Target, an archaeal ArnR1-like winged helix-turn-helix protein: MKVPQEKQKYRSKGRIFADILKAVQDEGKARTTHILYKSNLSHDRLSKYLINLEESGLLVRTEDGEKVLYEITDKGQRFIAEFKRMEAFADAFGLDI

Starting nanobody, numbered sequentially along its chain: EVQLVESGGGLVQPGGSLRLSCTTSTSIDDDTLLGWYRQAPGKQRELVASIFGKGNTKYADSMKGRFTISRDNARNTVFLEMNNLTTEDTAVYYCNAVFDWRISGLNEYWGQGTQVTVSS

Structure prediction before any mutation:
Amino acid sequence: MKVPQEKQKYRSKGRIFADILKAVQDEGKARTTHILYKSNLSHDRLSKYLINLEESGLLVRTEDGEKVLYEITDKGQRFIAEFKRMEAFADAFGLDI
Amino acid sequence: EVQLVESGGGLVQPGGSLRLSCTTSTSIDDDTLLGWYRQAPGKQRELVASIFGKGNTKYADSMKGRFTISRDNARNTVFLEMNNLTTEDTAVYYCNAVFDWRISGLNEYWGQGTQVTVSS
């Protein structure tokens, strides 16, 4: 059964990516369940975003015994920084991206 | 296969209290994400409360201040203490656990649910 947490407030995909990356960055090495807790996403959607972020080189996935850890890459850190700059730029013109 | 068994549901008068328990068939730890959801007839299942680690809790706005989620990792149990119940709290309450195991990321399990009925 689907959890409706994602229906409360719409976020663009770019914002969702940035939120996930920030959650991982804040932890240094983050468990998938910690990311799920912080991201306000359904389990299925988070899984798809994590695959995409890993394939794009913004996150790296490692295994610690039977547990999975994510870490932000230099590319991922740059994405957060550039996304913040883009938001600030758009906001200066009264636009919300 | 992980199994989750809820208990503690039942019939209660408005203003009353109930304590739900959910026991997992495998060990839980601070990396296990635990939660309670509910589904009233004709409605979508909604989050009631979730807990991660020792003290990170979230509550749906309508339950805030009335409900308390807690966990006892040693007993493989998560609890939901519900106070000041109203007829709008009538629903099947489901336990949810997400384990962070190595294969395929998230491992999510649901209990079969326990009925809570608030009726005068």
């Amino acid at each position: 059964m689907k959890v409706p947490q994602e229906k409360q407030k719409y976020r663009s995909k770019g914002r969702i990516f940035a939120d996930i990356l920030k959650a991982v960055q804040d932890e240094g090495k983050a468990r998938t369940t910690h990311i799920l807790y912080k991201s306000n996403l359904s389990h299925d959607r988070l899984s798809k975003y994590l695959i995409n972020l890993e394939e794009s080189g913004l996150l790296v996935r490692t295994e610690d015994g039977e547990k999975v850890l994510y870490e932000i890459t230099d590319k991922g850190q740059r994405f957060i920084a550039e996304f913040k700059r883009m938001e600030a730029f758009a906001d200066a013109f009264g636009l919300d991206i | 296969e992980v199994q989750l068994v809820e208990s503690g549901g039942g019939l209660v008068q408005p203003g009353g209290s109930l304590r739900l328990s959910c026991t997992t068939s495998t060990s839980i730890d601070d990396d296990t994400l635990l939660g309670w959801y509910r589904q009233a007839p004709g409605k979508q299942r909604e989050l009631v409360a979730s807990i991660f680690g020792k003290g990170n809790t979230k509550y749906a706005d309508s339950m805030k201040g009335r409900f308390t989620i807690s966990r006892d990792n040693a007993r493989n149990t998560v609890f939901l203490e519900m106070n000041n119940l109203t007829t709008e709290d009538t629903a099947v309450y489901y336990c949810n656990a997400v384990f962070d195991w190595r294969i395929s990321g998230l491992n999510e399990y649901w209990g079969q649910g326990t009925q809570v009925t608030v009726s005068s």

The site centered on the target helix bearing T32, T33, L36 and Y37, flanked by R31, N40, H43 and the stretch from R61 to K67. The binder's CDR1 paired acidic residues with target R31 and K67, CDR2 gathered around Y37, and CDR3 reached from H43 to E63. All structures and binding changes described here were computed, and none was measured. Each mutant was built on the best design at that point, called the reference.

## Mutant 1: F52W

With F52W, predicted affinity rose. In CDR2, the phenylalanine had packed against target T33, H34 and Y37. Tryptophan kept those contacts, reached R31 and hydrogen-bonded to T33, so its larger ring and polar NH plausibly explained the gain. This mutant became the reference.

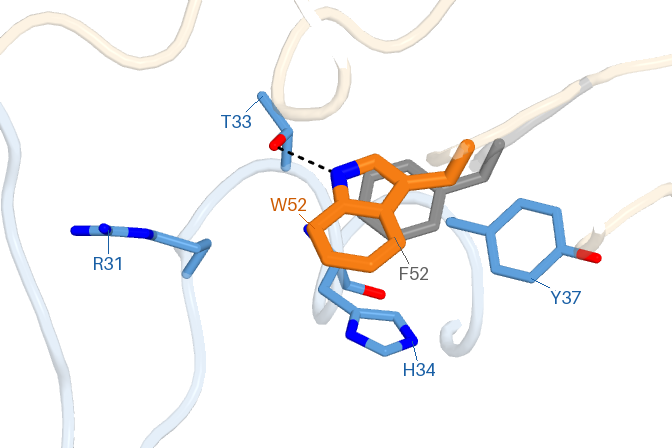
F52W beside target R31, T33, H34 and Y37, with the old side chain gray, the new one orange and target residues blue. Only one of the repeated predictions is pictured each time, with dashes for its possible hydrogen bonds; the text follows the consensus of the predictions, so the two can differ.

## Mutant 2: S104P

S104P was predicted to be neutral. The CDR3 serine had made no lasting contact, and proline only grazed target R61. The pose shifted, but the ring found little to rest against, and the change was not kept.

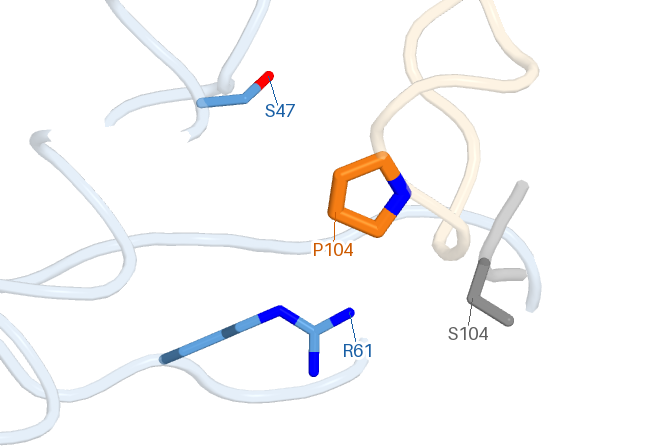
S104P near target S47 and R61, with the old binder laid onto the new pose.

## Mutant 3: W52F+V98E+S104P

W52F+V98E+S104P was expected to be a far weaker binder. No reliable complex emerged, so its contacts could not be read. Putting a charge where V98 of CDR3 had packed against target T33 and L36 might have been costly, but this mutant could not separate the changes. The reference stood.

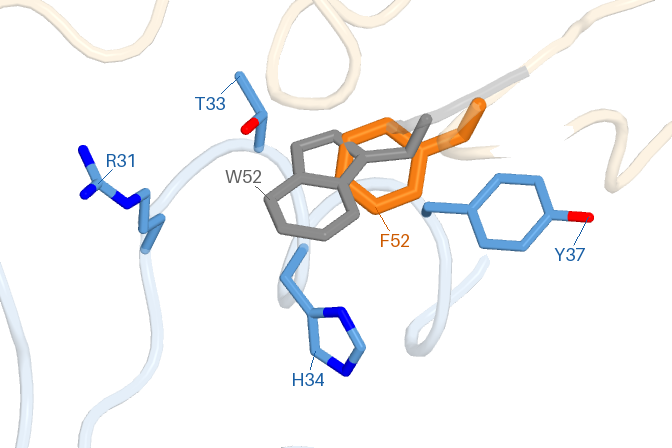
The W52F change, with target R31, T33, H34 and Y37.

## Mutant 4: V98E+W101G+S104P

V98E+W101G+S104P was computed to be favorable and became the reference. The pose shifted, and E98 traded valine's packing on target T33 and L36 for a hydrogen bond to H43. Where W101 had only brushed target E66, glycine hydrogen-bonded through its backbone to T32. P104 now packed against target T32, H43, L46 and S47.

The binder's D100 also gained hydrogen bonds to target T33, while its R102 lost some contact with E63 and E66 and approached the like-charged R61. A flexible glycine and a rigid proline may together have let CDR3 settle closer to the helices, though no single change could be credited from this result.

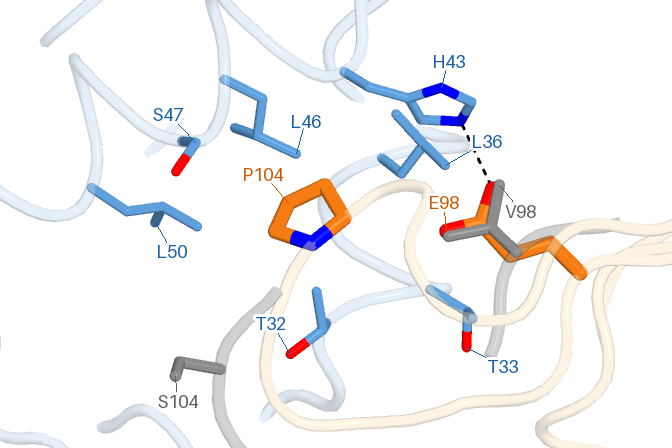
V98E and S104P among target T32, T33, L36, H43, L46, S47 and L50.

## Mutant 5: S50W

Predicted affinity fell sharply with S50W, which was dropped. The small CDR2 serine had sat just within reach of target Y37. Tryptophan gave no dependable pose, perhaps because it crowded the residues already surrounding that ring.

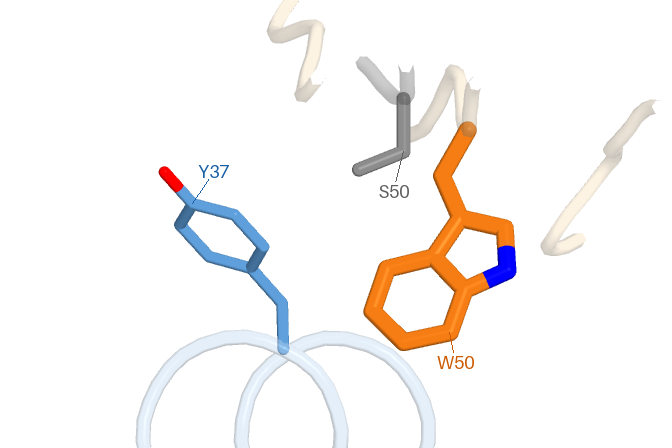
S50W beside target Y37.

## Mutant 6: G101D

G101D was predicted to be strongly deleterious. Aspartate lost glycine's backbone hydrogen bond to target T32 and merely grazed E66. The neighboring binder residue D100 lost its salt bridge to target R31 and a hydrogen bond to T33. A side chain here apparently disturbed the loop's fit, and glycine stayed.

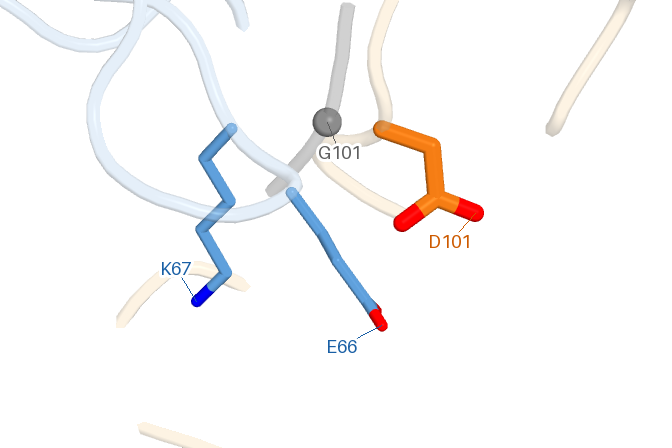
G101D near target E66 and K67.

## Mutant 7: F99K

F99K was computed to be highly unfavorable and was discarded. Both side chains made only glancing contact with target T33, yet the pose moved, and the binder lost backbone hydrogen bonds from N56 to target Y37 and from G101 to T32. The ring may have supported CDR3 from within the binder.

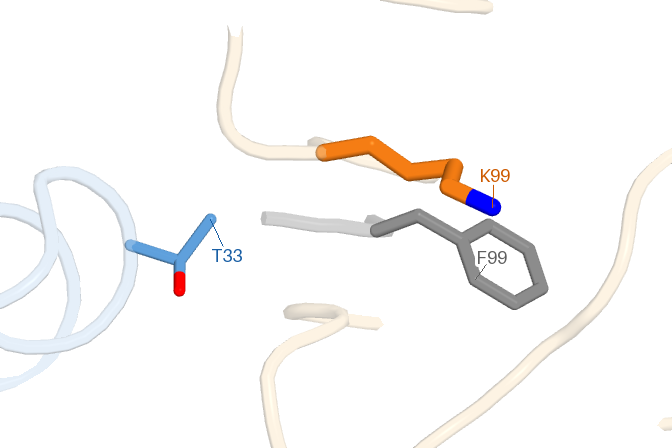
F99K beside target T33.

## Mutant 8: G105T

The G105T mutant was expected to be a weaker binder, so the reference held. Glycine had lightly touched target H43, and threonine added only a faint contact with S47. Binder P104 stopped packing on target H43, and D100 lost its salt bridge to R31. The branched side chain probably nudged CDR3 out of place.

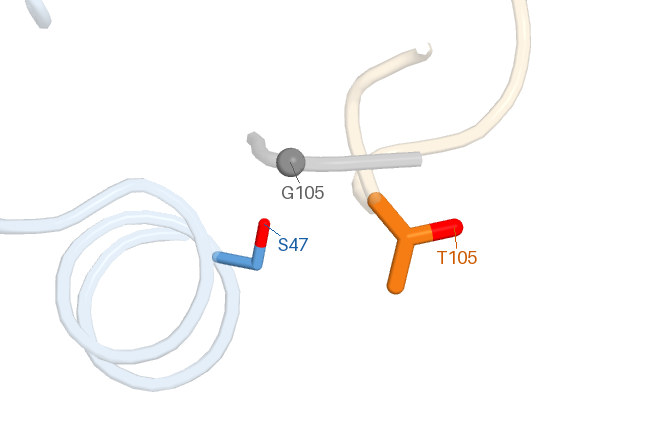
G105T near target S47, with the old binder laid onto the new pose.

## Mutant 9: L33Q+G101W+G105N

For L33Q+G101W+G105N, predicted affinity dropped steeply, and none of the changes was kept. No trustworthy pose was found. The mutant replaced both CDR3 glycines and put a polar residue in CDR1, where leucine had packed on target T33, L36 and Y37. Any of these could have contributed.

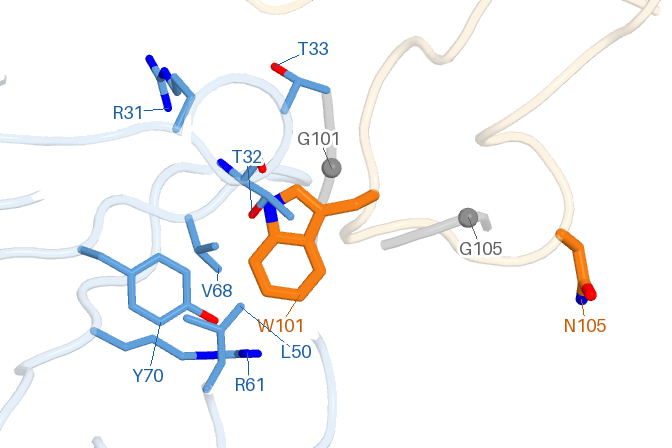
G101W and G105N laid onto the earlier design's pose, near target R31, T32, T33, L50, R61, V68 and Y70.

## Mutant 10: W52F

W52F was predicted to be beneficial and gave the new reference. Phenylalanine still packed on target T33, H34 and Y37, but the hydrogen bond to T33 went, as did some CDR1 contacts. These losses did not explain the gain, although the preferred ring size seemed to depend on how CDR3 sat.

This design differed from mutant 3 only in having glycine rather than tryptophan at 101. That comparison isolated G101 as crucial alongside E98 and P104.

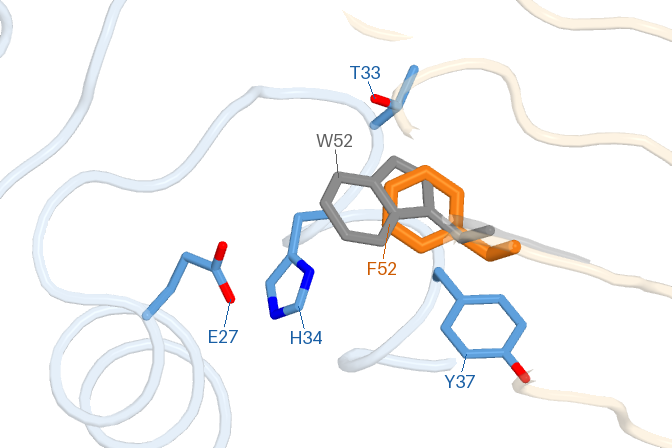
W52F with target E27, T33, H34 and Y37.

## Mutant 11: E98H

E98H was predicted to be very harmful. Glutamate had both hydrogen-bonded to and packed against target H43, whereas histidine lay against L36. Binder D100 also lost hydrogen bonds to target T32 and T33. Glutamate was retained, and its link to H43 appeared to help position the loop.

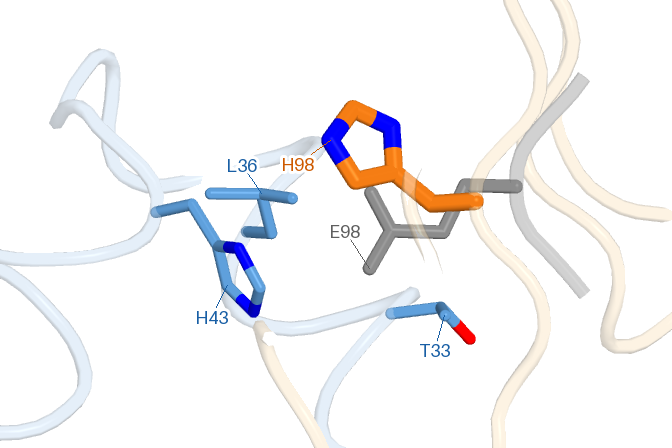
E98H among target T33, L36 and H43.

## Mutant 12: P104K

P104K produced a large fall in predicted affinity and was set aside. Proline had nestled against target T32, H43 and L46, while lysine only skimmed the like-charged R61. The pose shifted, and binder G101 lost its bond to target T32. Proline's compact shape and backbone restraint probably both mattered in this version of CDR3.

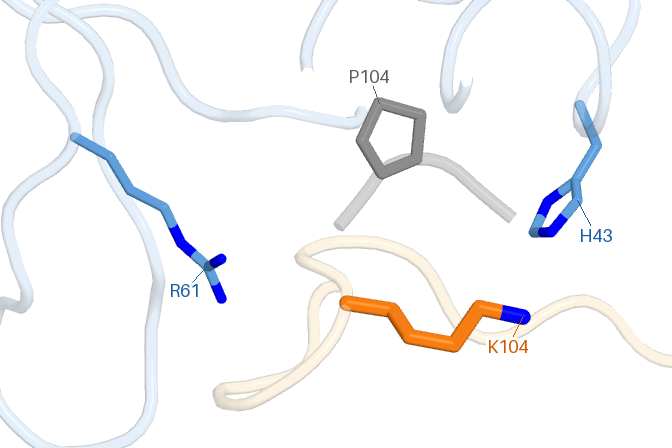
P104K near target H43 and R61, with the old binder laid onto the new pose.

## Mutant 13: N56Q

N56Q was predicted to be harmless but no improvement, leaving the reference unchanged. Both CDR2 amides packed on target Y37 and hydrogen-bonded to it through the backbone, an interaction that should depend little on side-chain length.

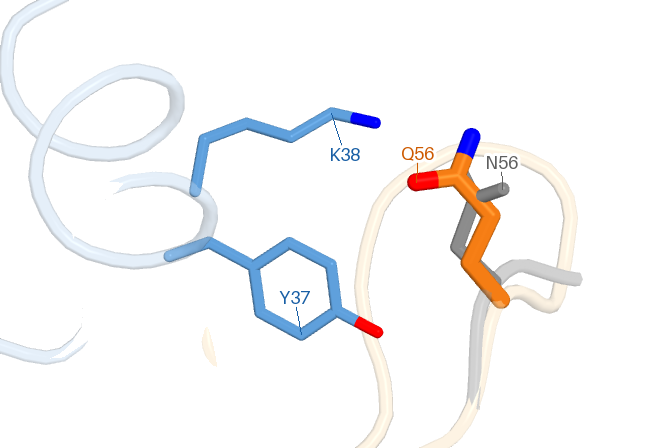
N56Q beside target Y37 and K38.

## Mutant 14: G101K

The G101K mutant was expected to bind much more weakly and was not adopted. Glycine's backbone had bonded to target T32, but lysine yielded no credible pose. With acidic, basic and aromatic residues all faring badly here, the reshaped loop seemed to need glycine's small size or flexibility.

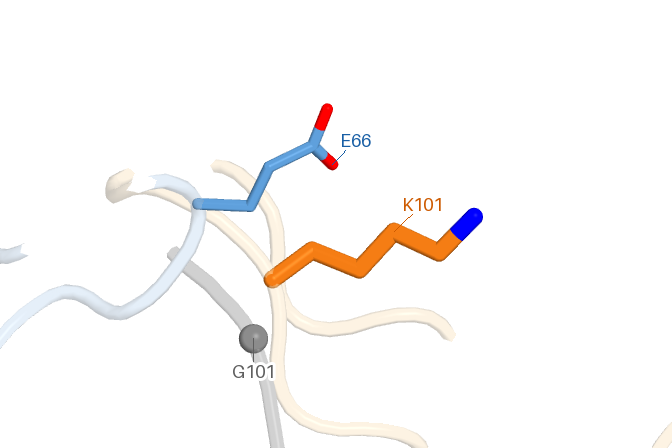
G101K near target E66.

## Mutant 15: E98S

E98S was computed to be strongly unfavorable, so glutamate remained. Serine still hydrogen-bonded to target H43 but no longer packed against it. The pose moved, and the bond from binder G101 to target T32 disappeared. A hydrogen bond alone was apparently insufficient without glutamate's reach or charge.

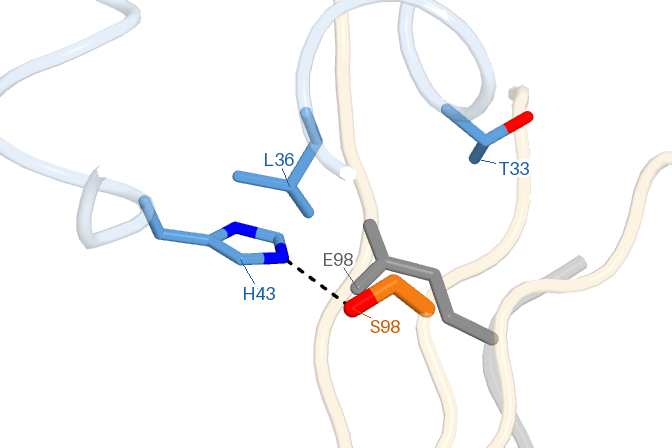
E98S among target T33, L36 and H43.

## Mutant 16: F99Y

Predicted affinity was essentially unchanged by F99Y, and phenylalanine was kept. Tyrosine made the same marginal contact with target T33. Set against the lysine result, this suggested that an aromatic ring served mainly to support the loop.

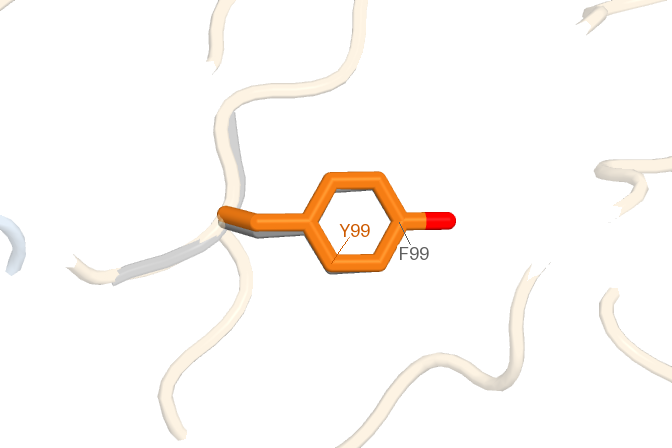
F99Y, with no target residue close enough to be drawn.

## The resulting design

The best design was mutant 10: EVQLVESGGGLVQPGGSLRLSCTTSTSIDDDTLLGWYRQAPGKQRELVASIFGKGNTKYADSMKGRFTISRDNARNTVFLEMNNLTTEDTAVYYCNAEFDGRIPGLNEYWGQGTQVTVSS

It differed from the start by V98E+W101G+S104P, had a confidently modelled interface and was expected to be a far stronger binder.

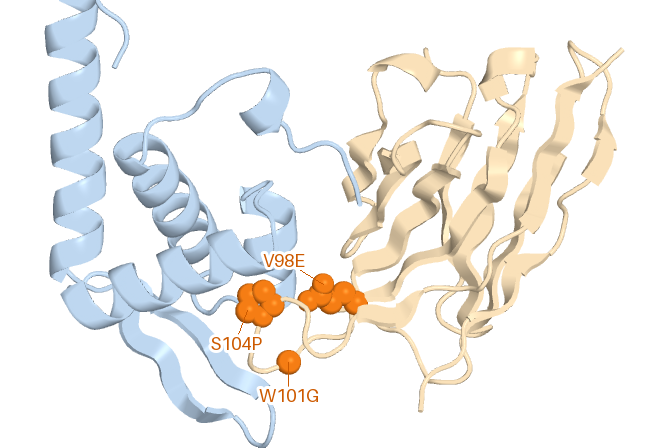
The whole final complex, with the target pale blue, the binder pale orange and the side chains that differ from the start as orange spheres.

The predictions favored a CDR3 fitted closely against target T32, T33 and H43. That meant glutamate at binder position 98 to engage H43, glycine at 101 for a backbone bond to T32, and proline at 104 against T32, H43 and L46. These worked as a set, since proline alone had been neutral. Binder D31 and D100, neither of them varied, paired with target R31 and hydrogen-bonded to T33.

Target Y37 was the other anchor, surrounded by binder L33, F52, N56, T57 and K58. With the reshaped CDR3, the predictions preferred phenylalanine to tryptophan at binder position 52, and accepted either amide at 56 and either phenylalanine or tyrosine at 99. They argued against bulk at 50, replacing the glycines at 101 or 105, histidine or serine at 98, and lysine at 99 or 104.